User: The target is the ribosome maturation factor RimP C-terminal domain-containing protein from Aneurinibacillus migulanus.

Target sequence: MGFKKAHMNRMSSVFQSHIGKNVKIKTKDRKIHEGYIEKIDNENVYVAVPRTKKAEKKIKTNGNRFRRRHFTSTVVPLTSIGAFWLD

Starting 66-residue minibinder: SSEEERAAQIALRIAQRAAEGLESPEEIERFMRALRRLKRRFPNNDELSAQLESALFWLEEELERQ

This is the structural model for those sequences.
């Protein structure tokens, strides 16, 4: 197994153990996705990102609680991830 | 665990600096050495390792771009 594949597997495992928790992801094109980890598959992590500044405040004050109508599901390819922060 | 918490904060700080864009190859190489040192110090922490590896891969790509 190659080094990049081992890294992808480790990152995937860490995300899977943090489903429902907050994550901040900066992609290699320097875009930032901050929200809750909804799920992960072999290629992507799925992040619930707040639609408004009001929902953004709820993430920071209420932990992992969210309602889907206030969040957009964003697909982030695992290969696009540069840096990430958990909890 | 306080040692690991401090290392995690250092890694996050380095990752934030890398995310903001580094100006020189020498600066990139310096951060890569620091991240590799942290990875060797705490090899059994999967969360920290994943964060350090992600930052290292990103810095390697940035170095190749310059």
């Amino acid at each position: 197994m190659g080094f990049k594949k081992a890294h992808m597997n480790r990152m995937s495992s860490v995300f899977q153990s943090h489903i429902g928790k907050n994550v901040k992801i900066k992609t290699k094109d320097r875009k930032i996705h901050e929200g809750y980890i909804e799920k992960i598959d072999n290629e992507n992590v799925y992040v619930a990102v707040p639609r408004t500044k009001k929902a953004e405040k709820k993430i920071k004050t209420n932990g992992n609680r969210f309602r889907r109508r206030h969040f957009t599901s964003t697909v982030v390819p695992l290969t696009s991830i540069g840096a990430f922060w958990l909890d | 665990s306080s040692e690991e918490e401090r290392a995690a904060q250092i890694a996050l700080r380095i990752a934030q600096r890398a995310a903001e864009g580094l100006e020189s190859p020498e600066e990139i190489e310096r951060f890569m050495r620091a991240l590799r040192r942290l990875k060797r110090r705490f090899p059994n922490n999967d969360e920290l390792s994943a964060q350090l590896e992600s930052a290292l891969f990103w810095l390697e790509e940035e170095l190749e771009r310059q």

What is the site like?

Model: It combines a target helix bearing Phe3, Lys4, His7 and Arg10 with strands bearing Lys26, Arg30 and Gly82 through Leu86. The binder's third helix lies across both, while its first helix meets the strands. All structures and outcomes here are computed predictions, not measurements.

User: Call the best design so far the parent. Does E53S favour or disfavour complex formation?

Model: It is predicted to disfavour it. Binder Glu53, in the third helix, hydrogen-bonds to target His7 and forms a salt bridge with Arg10. Serine may be too short to replace these contacts, though the mutant cannot be placed reliably.

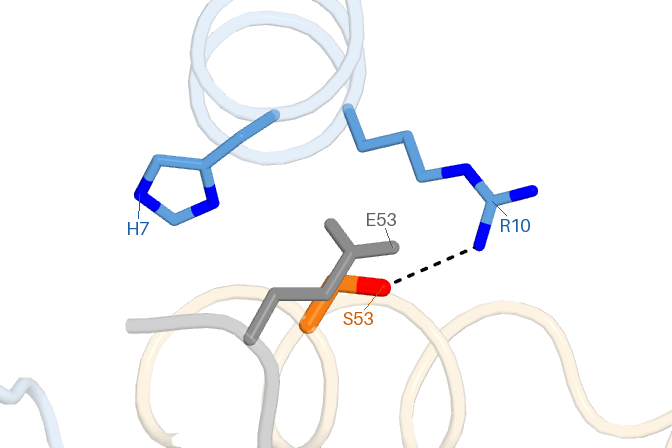
E53S beside target His7 and Arg10, with the old side chain gray, the new one orange and target residues blue. Dashes in these pictures mark polar contacts in a single prediction; the discussion ignores those that don't recur across predictions.

User: Is S49A affinity-enhancing, affinity-reducing or neutral?

Model: Neutral, as modelled, so the parent stays. Serine and alanine both rest against target Arg10, suggesting that the hydroxyl adds little.

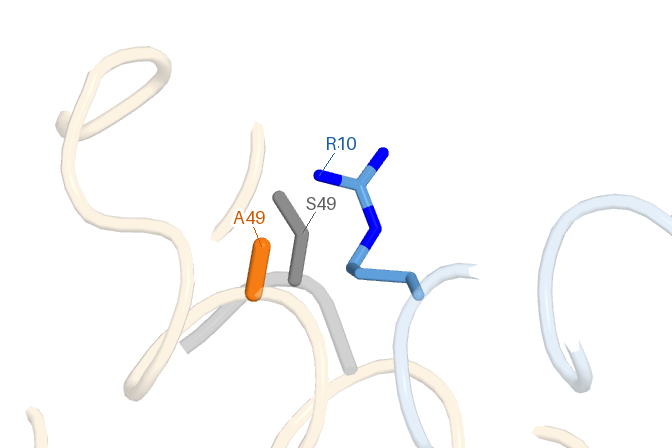
S49A beside target Arg10.

User: Would swapping the parent for E53K improve binding?

Model: No, it is a predicted setback, with no dependable bound structure. Lysine puts a positive charge where glutamate pairs with target Arg10, so repulsion is a plausible cause.

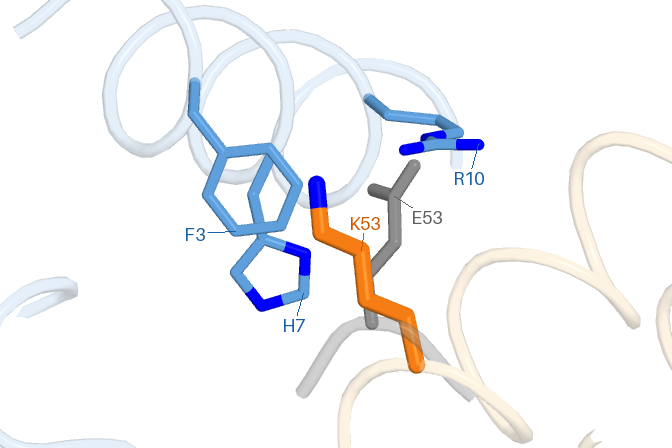
E53K with target Phe3, His7 and Arg10.

User: Does G21E compromise binding?

Model: No, it is expected to match the parent, which stays. This binder loop position goes from grazing target Arg30 to having no steady contact. Binder Glu20 gains a salt bridge to target Lys26, while binder Ala19 loses its backbone hydrogen bond to target Arg30, perhaps an even trade.

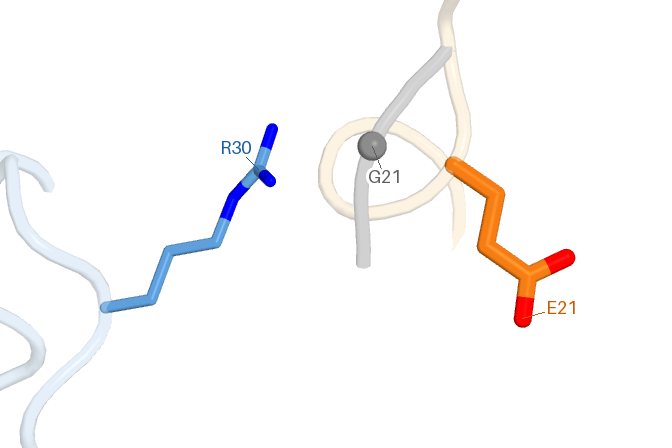
G21E near target Arg30.

User: Is complex formation favoured by L12K/A15N/E61H?

Model: It is disfavoured in the prediction. In the parent, Leu12 lies against target Trp85, Ala15 brushes target Ala83, and Glu61 pairs with target Lys28. Losing nonpolar surface and a salt bridge could both hurt, but the mutant's placement is uncertain and no single change can be blamed.

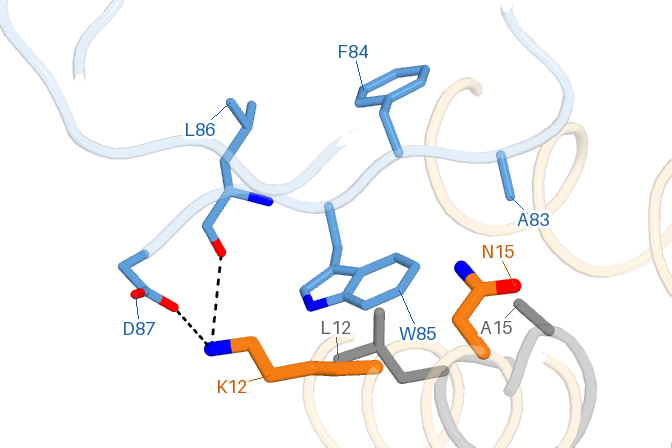
L12K and A15N with target Ala83 through Asp87.

User: How would you classify A50Q?

Model: As affinity-reducing, by prediction. Binder Ala50 nestles against target Arg10 and Phe84. No convincing complex emerges with glutamine, whose long, polar side chain may fit poorly there.

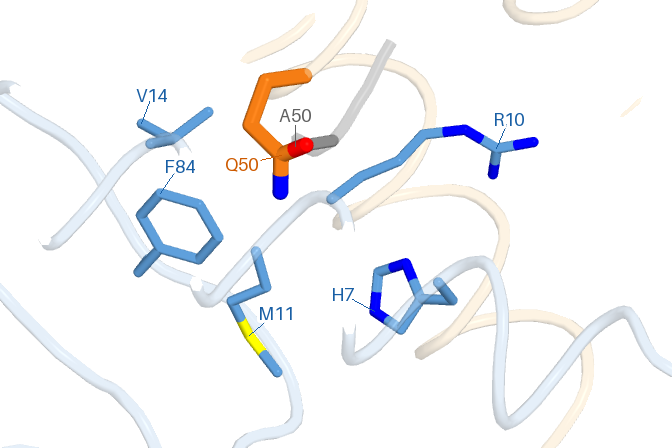
A50Q among target Arg10, Met11, Val14 and Phe84.

User: Would A19F/D46E/A50V improve on the parent?

Model: Yes, it is a predicted improvement and becomes the parent. Binder Val50 keeps alanine's contacts and adds target Met11 and Val14, plausibly filling a hydrophobic hollow. Binder Phe19 lies against target Lys26 and Ala83, without the earlier backbone bond to Arg30, and binder Glu46 preserves the salt bridge to target Arg10.

Elsewhere, binder Ala15 meets target Trp85 and binder Glu61 pairs with target Lys4, while binder Ser49 and Glu53 stop packing against target Arg10. The changes' contributions cannot be separated.

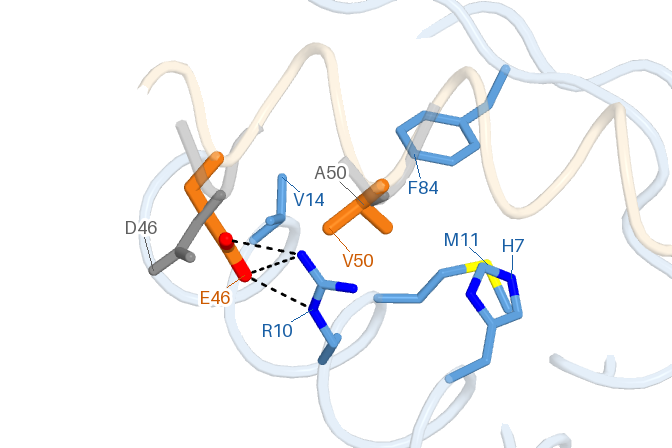
A50V and D46E with target Arg10, Met11, Val14 and Phe84.

User: Does A11H/E47V/S54T compromise binding?

Model: No, modelled binding improves, and these changes carry forward. Binder Thr54 trades serine's hydrogen bond to the target Gly82 backbone for one to His7, and touches target Ile81 and Gly82 as well as Phe84. Its extra methyl may tighten the fit. Binder Val47 meets target Val14, where glutamate lay against Leu86. Binder position 11 has no steady contact either way, and binder Glu53 stops packing against target His7. No change is tested alone.

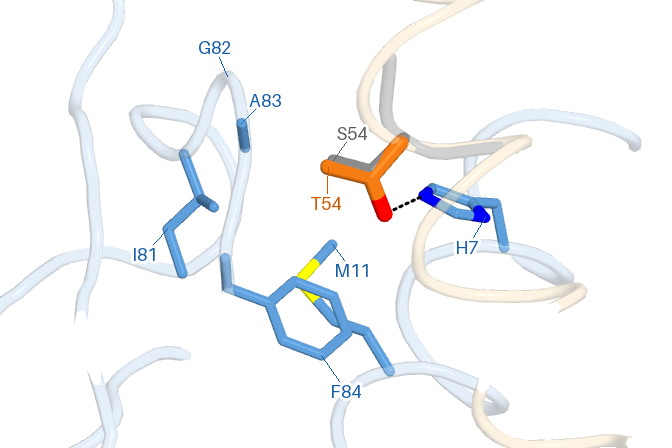
S54T with target His7, Ile81, Gly82 and Phe84.

User: Does E62W favour or disfavour the complex?

Model: Neither, by prediction, so it is left behind. Binder Glu62 only skims target Arg30, and tryptophan finds no lasting partner for its ring.

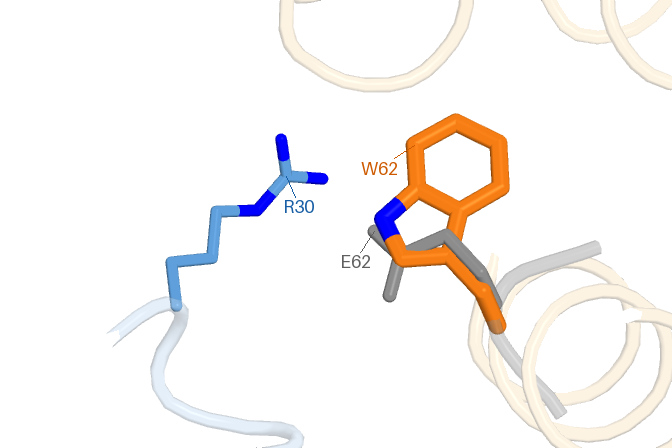
E62W near target Arg30.

User: Is Q51L/T54D/F57L enhancing, reducing or neutral?

Model: It sharply reduces predicted affinity. In the parent, Gln51 lies against target Phe84 and hydrogen-bonds to its backbone, Thr54 bonds to target His7, and Phe57 covers target Phe3, Lys4 and His7. The mutant has no reliable placement. Removing the amide, putting charge among nonpolar neighbours and losing the aromatic ring could each contribute.

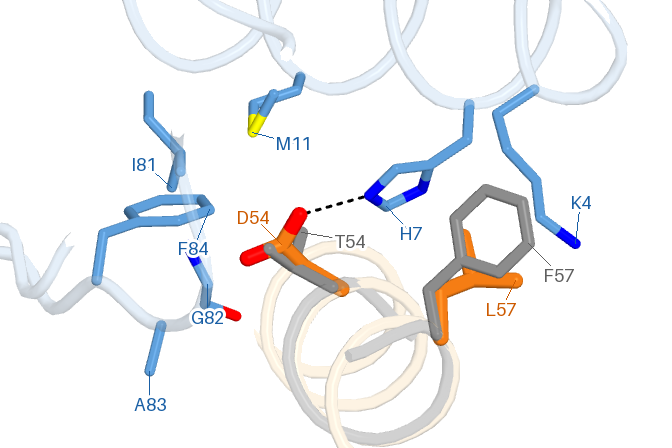
T54D and F57L with target Lys4, His7, Ile81 and Phe84.

User: Would switching to Q16N/A18V/T54A be an improvement?

Model: No, it is a lateral move in the prediction, and the parent stays. Binder position 16 leaves target Trp85 and just reaches Lys26, while binder position 18 has no steady contact before or after. Binder Ala54 loses threonine's hydrogen bond and most of its packing. Binder Glu53 regains target His7, and binder Lys39 approaches the like-charged target Arg10. The contacts do not explain why the losses cost so little.

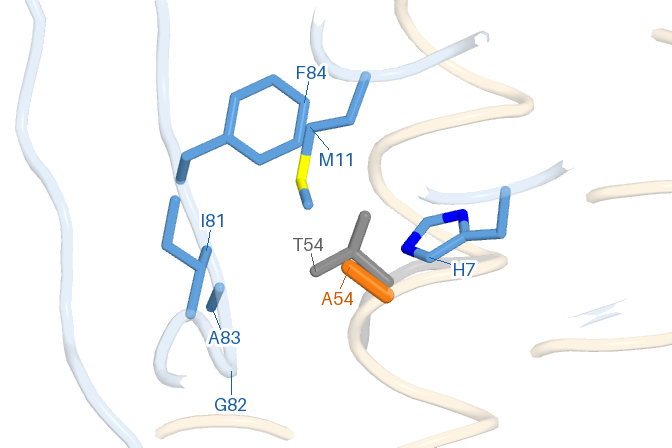
T54A with target His7, Ile81, Gly82 and Phe84.

User: Does E53V compromise binding?

Model: No, its computed binding matches the parent, which is kept. Valine gives up the salt bridge to target Arg10 but rests against His7, which also gains contacts with binder Val50 and Thr54. That packing may compensate in a way serine and lysine cannot, or this newer parent may depend less on Glu53.

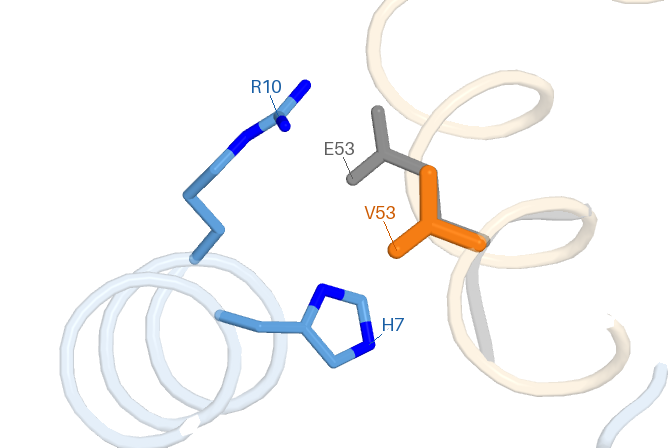
E53V beside target His7 and Arg10.

User: Is complex formation favoured or disfavoured by E20W/Q51F/A55N?

Model: Strongly disfavoured, as modelled. Binder Phe51 still touches target Phe84 but loses glutamine's hydrogen bond to its backbone. Binder Trp20 only grazes target Lys26, like the glutamate before it, and binder Asn55 brushes target Ala83 as well as Gly82. An unsatisfied backbone group is a possible cause, though the other changes may matter too.

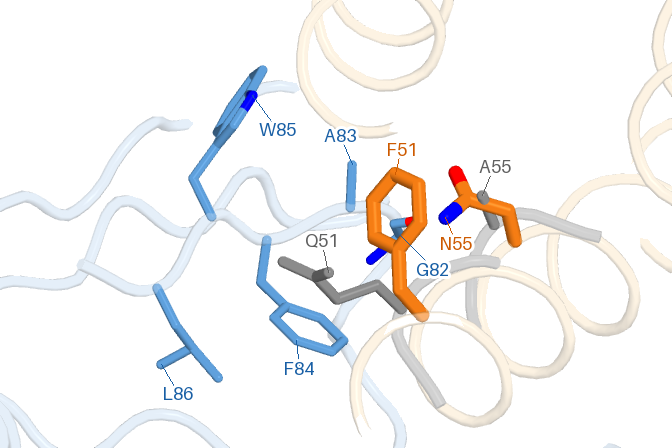
Q51F and A55N along target Gly82 through Leu86.

User: How does T54V/F57W/E61K classify?

Model: As strongly affinity-reducing in the prediction. Binder Val54 lacks the hydroxyl that bonds to target His7 and loses touch with Ile81 and Phe84. Binder Trp57 keeps phenylalanine's partners and adds target Lys28, while binder Lys61 loses the salt bridge to that lysine. Since the Ala54 mutant is tolerated, the missing hydroxyl alone seems insufficient; charge reversal or extra bulk may contribute.

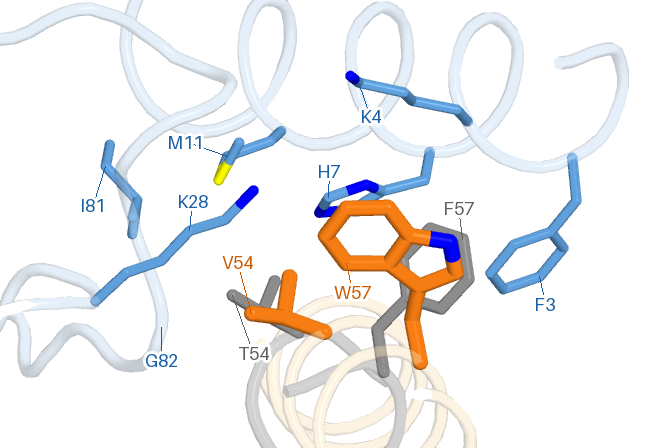
T54V and F57W with target Phe3, Lys4, His7, Lys28 and Gly82.

User: Would replacing the parent with E20D help?

Model: No, expected binding is about the same, so Glu20 stays. Aspartate turns a glancing contact with target Lys26 into a salt bridge, and binder Phe19 picks up target Gly82. Competition from water may limit the ion pair's value.

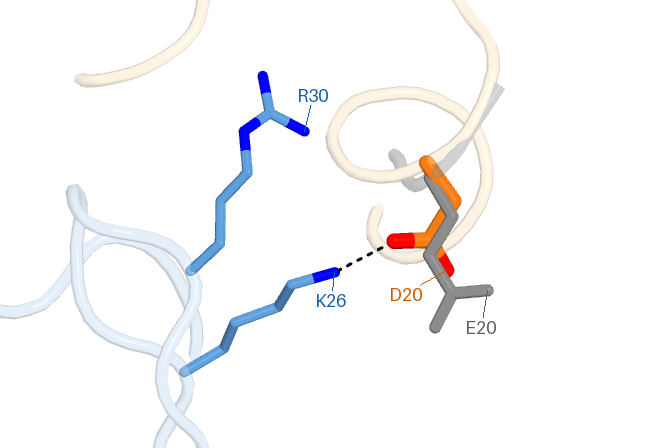
E20D near target Lys26 and Arg30.

User: Does A55T compromise binding?

Model: No, it brings a large predicted improvement and is kept. Binder Ala55 hardly reaches target Gly82, whereas threonine hydrogen-bonds to that residue's backbone through both its own backbone and its hydroxyl. This probably fastens the third helix to the strand, where glycine allows a close approach. Binder Gln16 also gains a hydrogen bond to target Lys26, and binder Phe19 and Glu53 settle against target Arg30 and His7, respectively.

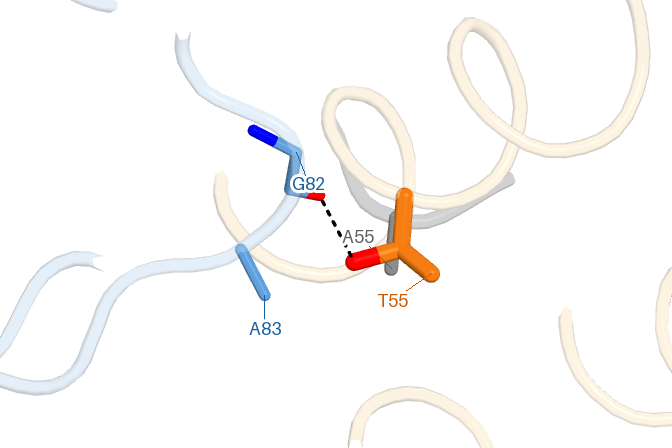
A55T beside target Gly82 and Ala83.

User: Which design is best overall?

Model: The one carrying A11H/A19F/D46E/E47V/A50V/S54T/A55T. It is predicted to bind far better than the start, with a confidently modelled interface.

Final sequence: SSEEERAAQIHLRIAQRAFEGLESPEEIERFMRALRRLKRRFPNNEVLSVQLETTLFWLEEELERQ

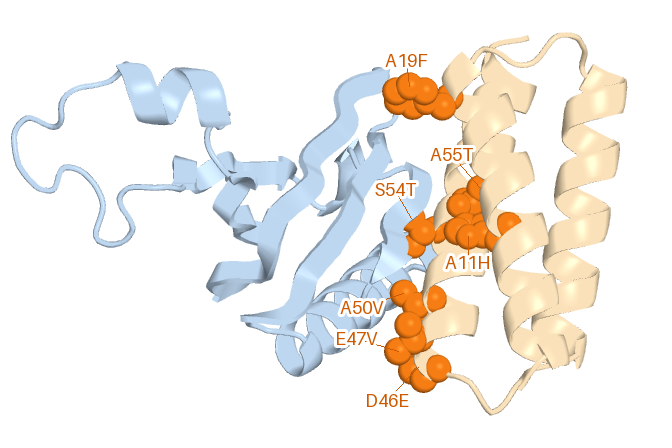
The final complex, with the target pale blue, the binder pale orange and side chains that differ from the start as orange spheres.

User: What does this target want from a binder?

Model: The predictions favour a third helix that combines compact packing with hydrogen bonds to the target's strand backbone. Binder Thr55 against target Gly82 has the clearest support. Evidence from combined changes suggests a small hydrophobe at binder position 50, glutamine at 51 and threonine at 54, although alanine is tolerated there in one mutant.

Around that core, the best design places aromatic rings on the target: binder Phe57 on Phe3, Lys4 and His7, binder Trp58 on Lys28 and Gly82, and binder Phe19 on Lys26 and Arg30 through Ile32. Binder His11, Leu12 and Ala15 gather around target Trp85, while acidic side chains at binder positions 46 and 61 complement target Arg10, Lys4 and Lys28.

The predictions disfavour glutamine at binder position 50 and serine or lysine at 53, at least in the starting design. They also argue against combinations that replace binder Gln51 or Glu61, or put aspartate at 54.